A binder that docks along an exposed β-strand has to satisfy backbone groups that would otherwise hydrogen-bond to water, while fitting its side chains to the mixed polar and nonpolar surfaces on either side. The uncharacterized protein UU111 from Ureaplasma parvum serovar 3 poses this problem for a 76-residue minibinder. Every verdict on binding here is computed from a predicted structure, and neither verdicts nor structures are measured.

Target sequence: MNYKYSAEEKQIIYNYILREYGQVDHIIFLSNEHIRVPIEYDILVIKKQNLQILMTFGLGAFKSHNHEENTQERAEIFLELPVDWDFNKHENMWPVHFLINIVKYSYSNHLTLKWLQTFINPSYFNKSNKIAGFLDLSWYGENSLECKINNDFFVSFYQILIIDDEELFYAKTNGIRALSKFFDDGKSRIVDLNRKSFVK

Starting binder sequence: SRARVERIGSSDKWTVYEPSDDTGEEEVVLLVVLKDGFLIVYPSPSFNLVFTAEKSPDGRMVEFRSSDGRVYRIVL

Here is the predicted structure of the unmutated complex.
Amino acid sequence: MNYKYSAEEKQIIYNYILREYGQVDHIIFLSNEHIRVPIEYDILVIKKQNLQILMTFGLGAFKSHNHEENTQERAEIFLELPVDWDFNKHENMWPVHFLINIVKYSYSNHLTLKWLQTFINPSYFNKSNKIAGFLDLSWYGENSLECKINNDFFVSFYQILIIDDEELFYAKTNGIRALSKFFDDGKSRIVDLNRKSFVK
Amino acid sequence: SRARVERIGSSDKWTVYEPSDDTGEEEVVLLVVLKDGFLIVYPSPSFNLVFTAEKSPDGRMVEFRSSDGRVYRIVL
Repeated sequence: MNYKYSAEEKQIIYNYILREYGQVDHIIFLSNEHIRVPIEYDILVIKKQNLQILMTFGLGAFKSHNHEENTQERAEIFLELPVDWDFNKHENMWPVHFLINIVKYSYSNHLTLKWLQTFINPSYFNKSNKIAGFLDLSWYGENSLECKINNDFFVSFYQILIIDDEELFYAKTNGIRALSKFFDDGKSRIVDLNRKSFVK
Repeated sequence: SRARVERIGSSDKWTVYEPSDDTGEEEVVLLVVLKDGFLIVYPSPSFNLVFTAEKSPDGRMVEFRSSDGRVYRIVL
């Protein structure tokens, strides 16, 4: 049995995304061969004036494993990409694979998709030391940070911030919240594999 | 309604057309691209509809269904 949004849930969540995030430019439909977990989701590409958003749509049908109380259980996750990111180039498809791998890793390892959750992805395409990421609170959702379907069904939205090995080590020593503050300028939240490390 | 699907040459691209309710002239509703094993769909900017996609069991056809009940079928 696959986890999926109902038709009504899809429409509510899609309208929330349109309102709080922006117009969907195109949809990357995923098949069971891509996903390899029992969660039916696709990927939305939202074009904004200065950036593009690459977002899962359907992931929140699954409650990520919850051992605890106030942990967010249903989430969509997204990346911000440069506005000129060209998905027609093969080498530019890695963010799609990265999202798919995060979902697969999280499901298989029973991870909770919540604020400050950290991921390691050694399968980056290019010769980059940007080998990890973490979930941060969304800067969107001006009217509501969560999409409410009903009193028992809320979907949270988290941004993935990509980090290098030095930043990952910094976070282990100083805490992930200390690392997250480096991204408060906003522009550093947009994916740039050539971004200089915030830490030595 | 009678949508028309046109494959662009021998490429992995299809354009889906539908007659306008206002003019009867054909309008592009979807551009569909198969790239690197992904099915990528560009809906018309005038659409704020949820689309779902389902492949046939033999993988030869994809059905796109909109939230308002429209159905488009593409032979791959």

In the starting model, the binder's fourth strand pairs with the target strand running from Asp25 to Phe29. On one side, binder Phe38 sits among target Ile28, Leu30, His34, Met93, Val96, His97 and Ile100. On the other, binder Val41, Ala53 and Phe64 meet target Phe29, and binder Val50 rests on a target helix. Each design is built on and compared with the working design, the best so far, which is initially the starting sequence. All substitutions are in the binder.

The Met61Glu variant is predicted to bind about as well as the working design. Position 61, on the sixth strand, makes no lasting target contact as either residue, so the added charge has no evident partner. The substitution is not kept.

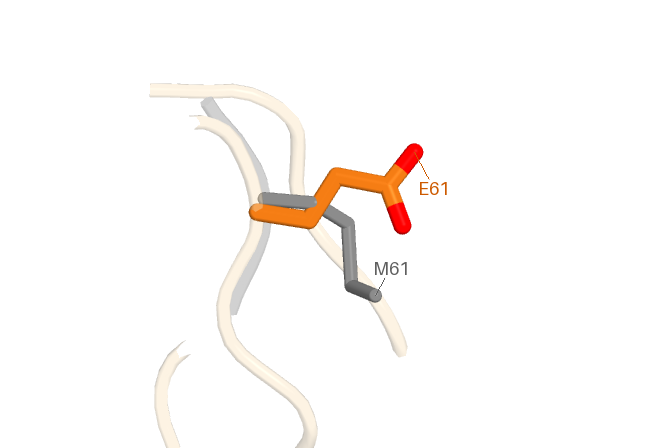
Met61Glu is shown with the old side chain in gray and the new in orange; target residues, blue in other close-ups, are too distant to be drawn. Throughout, dashed lines are the polar contacts of just the one model drawn; the text follows the consensus of the predictions, so the two can differ.

Together, Lys35Leu, Pro43Leu and Leu49Ala strengthen predicted binding. On the fourth strand, Pro43 only grazes the target, whereas Leu43 packs against target Val24 and Ile27 and forms a backbone hydrogen bond with target Asp25. Proline lacks an amide hydrogen, so replacing it plausibly extends the strand pairing, although the three effects are not separated. Leu35 still touches target Asn88 without lysine's hydrogen bond, and position 49 remains marginal. This becomes the working design.

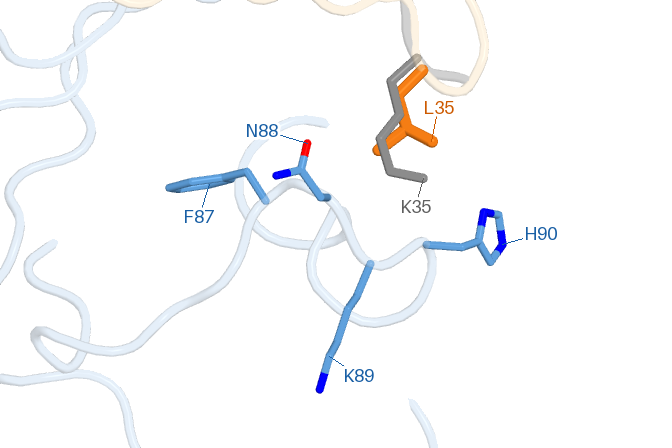
Lys35Leu is shown with target Phe87, Asn88, Lys89 and His90.

After Leu43His, predicted binding deteriorates. Histidine still touches target Ile27 and hydrogen-bonds to the backbone of target Val24, but it gives up the packing on Val24 and the backbone bond to target Asp25. The new polar contact appears to be a poor exchange, and Leu43 stays.

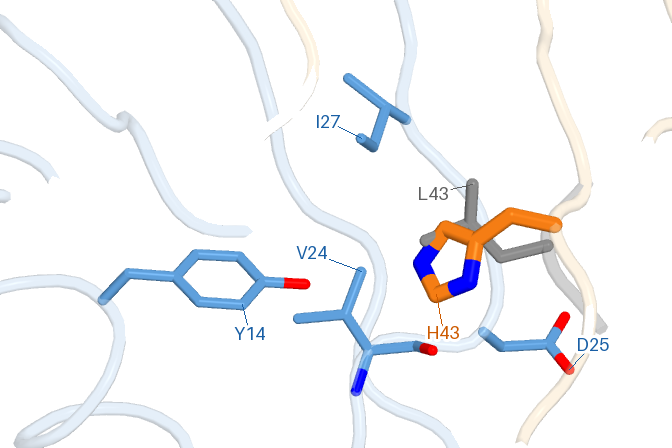
Leu43His is shown with target Tyr14, Val24, Asp25 and Ile27.

The design with Leu43Tyr and Thr52Asp is predicted to be a far weaker binder. Tyr43 keeps the backbone bond and the contact with target Ile27 but loses target Val24, while binder Val50 parts from target Lys10 and Gln11. Asp52, on the fifth strand, gains a salt bridge to target Lys10. The aromatic ring may be too bulky for leucine's place, and neither substitution is kept.

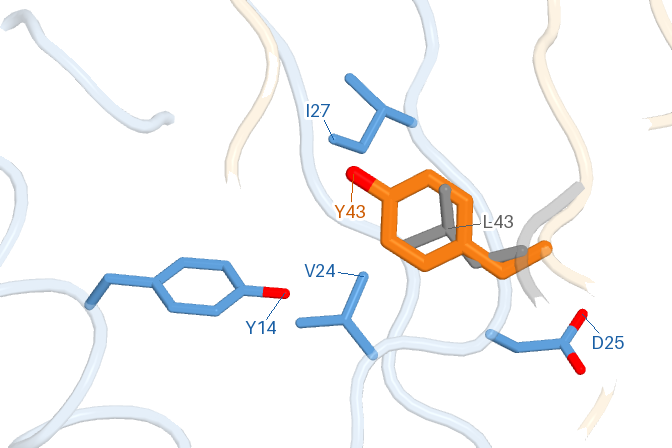
Leu43Tyr is shown with target Tyr14, Val24, Asp25 and Ile27.

Gly37Ser and Ala53Leu leave predicted binding about as it is. Ser37, in the loop before the fourth strand, adds a hydrogen bond to target His34. Leu53, on the fifth strand, meets target Phe29 as alanine does, but binder Phe51 loses its contact with that ring, so packing may simply be redistributed. The working design is unchanged.

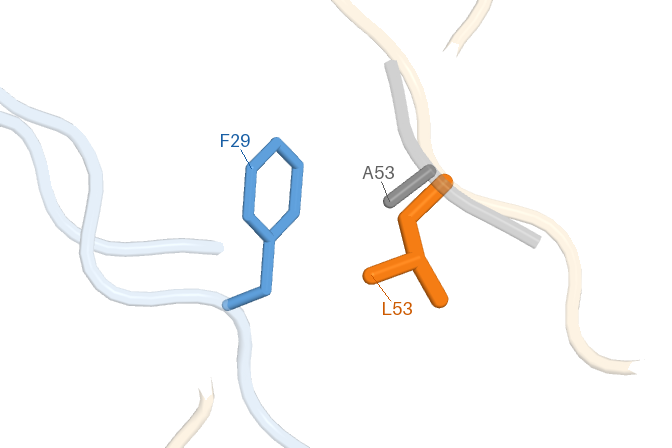
Ala53Leu is shown beside target Phe29.

With Val41Tyr, Val50Leu and Thr52Phe, modelled binding deteriorates sharply. Tyr41 preserves its backbone bond but shifts its packing from target Phe29 to Ile27, which binder Leu43 no longer reaches. Leu50 loses target Lys10, and Phe52 lies against that lysine and target Phe57. Three enlarged side chains may crowd this part of the interface, though none can be singled out. The set is dropped.

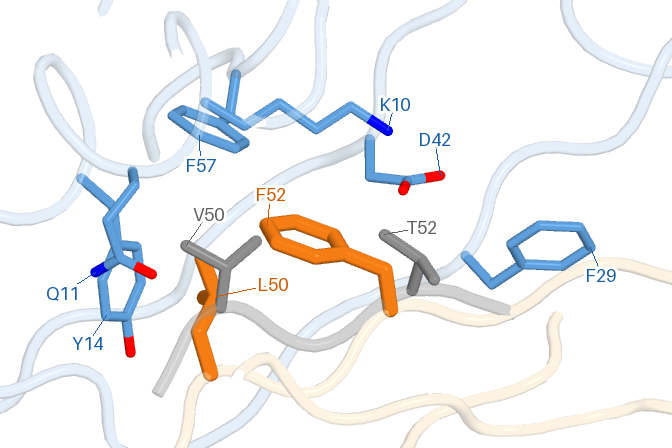
Val50Leu and Thr52Phe are shown with target Lys10, Gln11, Tyr14, Phe29, Asp42 and Phe57.

The variant carrying Glu25Asp and Val50Ala is a much weaker binder in the prediction. Binder position 25, on the third strand, has no stable target contact in either form. Ala50, however, loses the packing that valine makes from its loop onto target Lys10, Gln11 and Tyr14, and the hydrogen bond from binder Ser67 to target Gln11 disappears. Lost contact with this helix is the likelier cause, and neither substitution is carried forward.

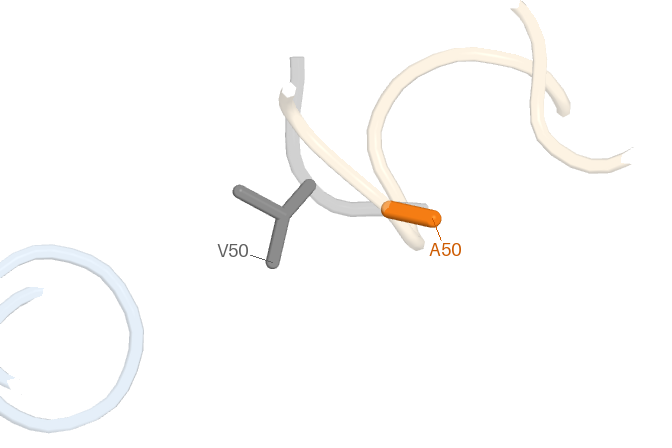
Val50Ala is shown with the old binder laid onto the new pose and no target residue near enough to draw.

Leu43Glu greatly weakens predicted binding. Glutamate only brushes target Asp25 and Ile27, losing both leucine's packing and its backbone bond. A carboxylate is costly to bury against nonpolar side chains and may also be repelled by target Asp25, which could explain why it fares worse than histidine. Leu43 is retained.

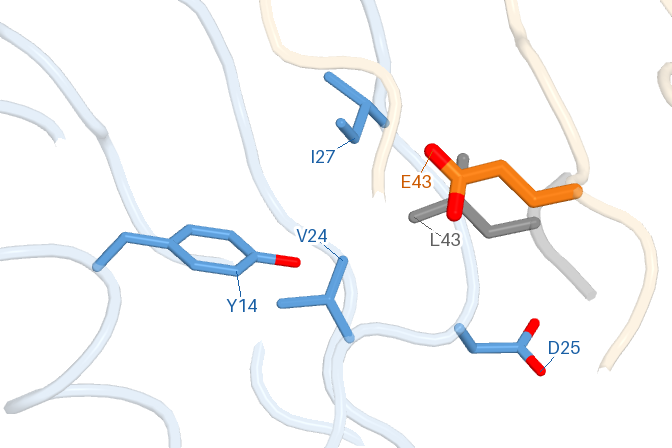
Leu43Glu is shown with target Tyr14, Val24, Asp25 and Ile27.

After Gly37Trp, Leu39Met and Asn48Val, predicted binding falls steeply. The binder cannot be placed reliably on the target, so contacts cannot explain the result. In the working design, Gly37 lies near target His34, Leu39 pairs with the backbone of target Phe29, and the loop residue Asn48 touches target Leu18. All three are left in place.

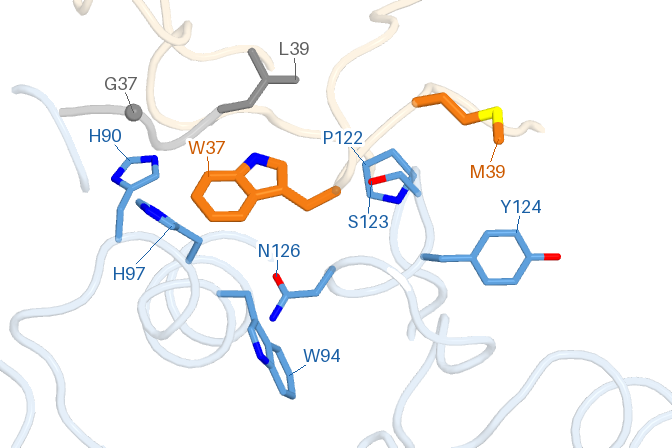
Gly37Trp and Leu39Met are shown with the old binder laid onto the new pose, near target residues including His90, Trp94, His97 and Tyr124.

The Phe64Leu variant is predicted to be a stronger binder than the working design. On the sixth strand, Phe64 packs against target Phe29, whereas Leu64 hardly reaches it. Binder Leu39 gains contact with that ring as binder Phe51 loses it. The smaller residue may let the pairing strand settle more favorably, although the contacts alone do not account for the gain. Phe64Leu joins the working design.

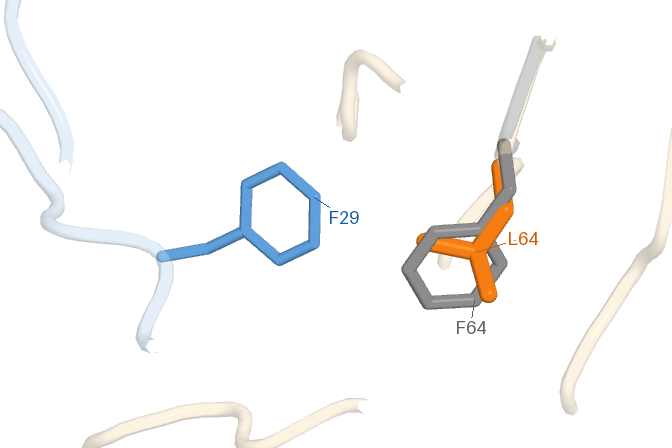
Phe64Leu is shown beside target Phe29.

Tyr42Met and Ala53Pro together weaken computed binding severely. On the fourth strand, Met42 keeps contact with target His26 but lacks tyrosine's hydrogen bond to target Asn88. Pro53 reaches target Tyr14 and Ile27 as well as Phe29, yet binder Leu43, Asn48 and Val50 each lose some packing. Proline may distort the fifth strand, but its effect cannot be separated from that of Met42. Both are discarded.

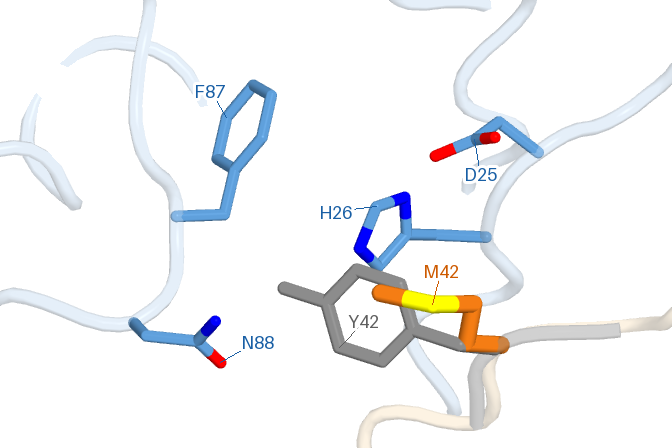
Tyr42Met is shown with target Asp25, His26, Phe87 and Asn88.

After Leu39Val and Asn48Ser, predicted binding remains comparable. Val39, a good strand former, keeps the backbone bond to target Phe29 without packing on its ring, and Ser48 largely withdraws from target Leu18. The bond from binder Tyr42 to target Asn88 also goes, while binder Val50 gains target Phe57. The lost contacts seem dispensable or compensated, and the working design stands.

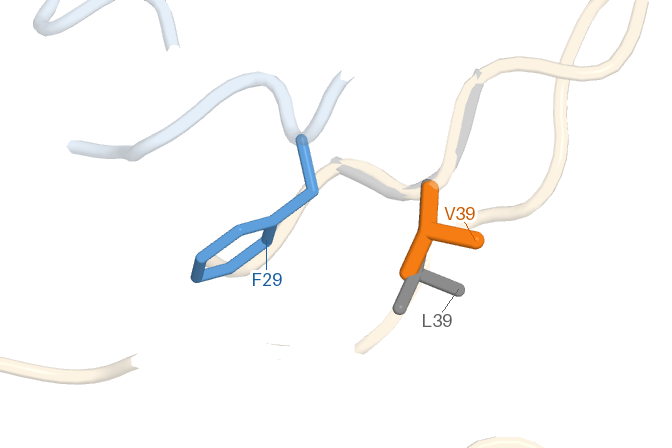
Leu39Val is shown beside target Phe29.

The design combining Phe38Trp, Tyr42Asn and Asn48Leu is expected to bind far more weakly. Trp38 occupies phenylalanine's pocket but loses target Ile28. Asn42 touches target His26 without bonding to target Asn88, and Leu48 maintains contact with target Leu18. The larger indole may fit poorly, and asparagine is a weak strand former, so either could disturb the fourth strand. None of the three is kept.

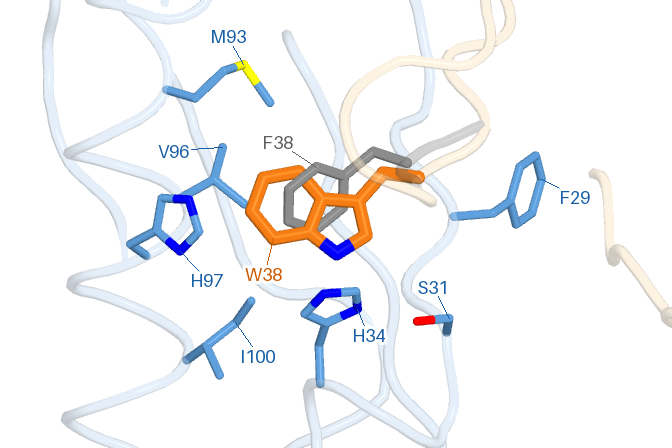
Phe38Trp is shown with target Phe29, Ser31, His34, Met93, Val96, His97 and Ile100.

Val33Thr and Thr52Asp leave modelled binding essentially unchanged. Position 33, on the third strand, only skims target Asn88 either way. Asp52 again forms a salt bridge with target Lys10, but binder Val50 loses its packing on that lysine, and an ion pair near solvent often yields little net energy. The pair is not adopted, though its tolerance suggests that Tyr43 is the main liability in the earlier design with Asp52.

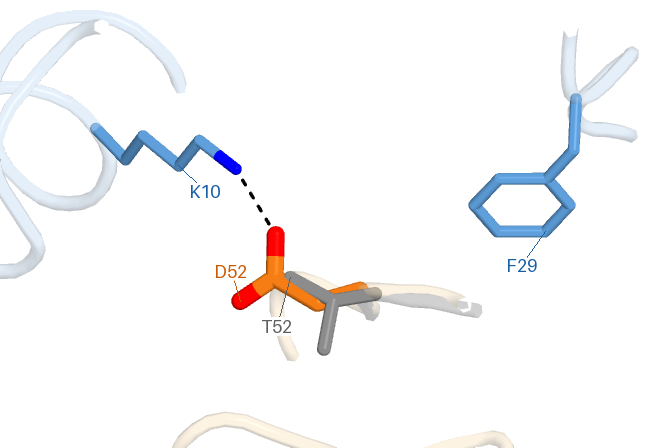
Thr52Asp is shown with target Lys10 and Phe29.

Predicted binding after Val50Ile stays at about the same level. Isoleucine covers target Lys10, Gln11 and Tyr14 just as valine does. Both are nonpolar and β-branched, and the extra carbon appears to add nothing useful against this helix. Val50 remains.

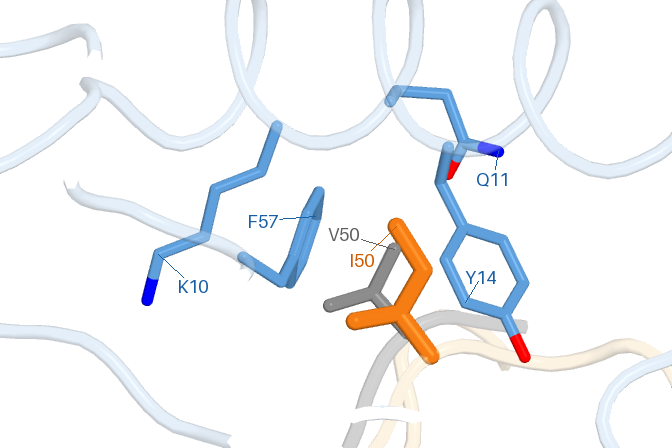
Val50Ile is shown with target Lys10, Gln11, Tyr14 and Phe57.

The variant with Phe38Leu, Ile40Val and Phe51Val is little different from the working design in predicted binding. Leu38 keeps only target Ile28 and His34 from phenylalanine's pocket. Val40, on the fourth strand, preserves contact with target His26 and Ile28, and Val51, on the fifth, packs against target Phe29, which Phe51 only grazes. The effects may be small or may cancel, and the set is not retained.

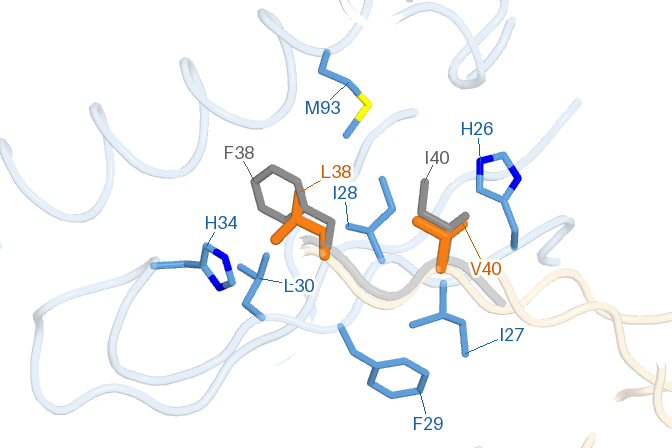
Phe38Leu and Ile40Val are shown with target residues including His26, Ile28, Leu30, His34 and Met93.

Leu39Tyr weakens predicted binding by a large margin. The backbone bond to target Phe29 survives, but side-chain packing on that residue is lost, as is the contact of binder Leu43 with target Ile27. Val39 also lacks the Phe29 packing in a design that holds level, so the cost more likely comes from accommodating a bulky phenol. Leu39 stays.

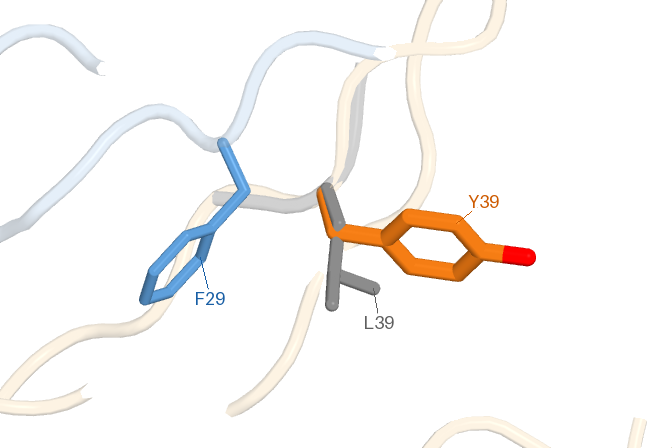
Leu39Tyr is shown beside target Phe29.

After Phe51Leu and Met61Glu, predicted binding improves. Leu51 packs against target Phe29, while binder Leu35 gains target His90 and binder Asn48 hydrogen-bonds to target Gln23. Glu61 has no lasting contact and is neutral alone in the starting sequence, which points to Leu51 as the likelier contributor. Val51 also reaches target Phe29 in a design with no net gain, so the precise fit may matter. Both substitutions enter the working design.

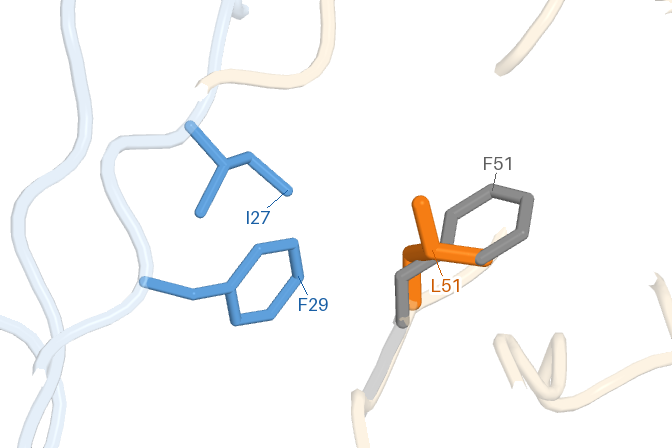
Phe51Leu is shown with target Ile27 and Phe29.

The Phe38Leu variant is predicted to bind about as well as this working design. Leucine retains target Ile28 and His34 but loses target Leu30, Met93, Val96, His97 and Ile100, and binder Leu35 and Asp36 part from target His90. The contacts do not explain why this costs so little, but the result agrees with the earlier design containing Leu38. Phe38 is kept.

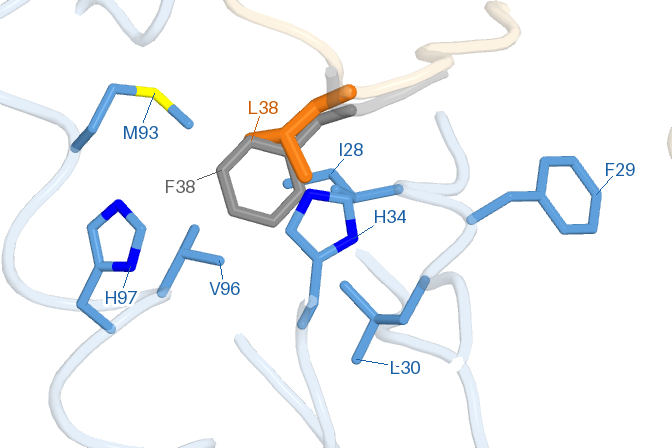
Phe38Leu is shown with target Ile28, Phe29, Leu30, His34, Met93, Val96 and His97.

The best design overall carries Lys35Leu, Pro43Leu, Leu49Ala, Phe51Leu, Met61Glu and Phe64Leu. Its interface is modelled with confidence, and its predicted binding is far stronger than that of the starting sequence.

Final binder sequence: SRARVERIGSSDKWTVYEPSDDTGEEEVVLLVVLLDGFLIVYLSPSFNAVLTAEKSPDGREVELRSSDGRVYRIVL

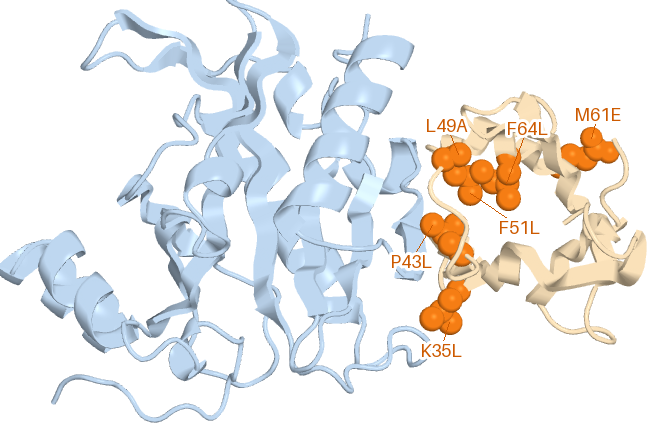
The final complex is shown with the target in pale blue, the binder in pale orange and the side chains that differ from the start as orange spheres.

The predictions favor a binder whose residues 39, 41 and 43 pair through the backbone with target Phe29, Ile27 and Asp25. Leucine is the best residue tried at position 43, where it combines this pairing with nonpolar packing. Around target Phe29, they favor aliphatic side chains of modest size: leucine at binder positions 39, 51 and 64, alongside Val41 and Ala53. Against the target helix bearing Lys10, Gln11 and Tyr14, valine or isoleucine suits binder position 50. On the other side of the paired strands, binder position 38 accepts phenylalanine or leucine, and Ile40 and Tyr42 cover target His26. Tyr42 is prudent to keep, although it is only ever replaced alongside other residues.

The predictions disfavor histidine and especially glutamate at binder position 43, and tyrosine at 39. Evidence from combined substitutions, which is less certain, also argues against proline at 43 or 53, alanine at 50, and larger aromatic residues at 37, 38, 41 or 43. Designs that add a side-chain hydrogen bond to target His34 or a salt bridge to target Lys10 show no predicted gain, so this site appears to reward continuous strand pairing and well-sized nonpolar side chains more than extra polar contacts.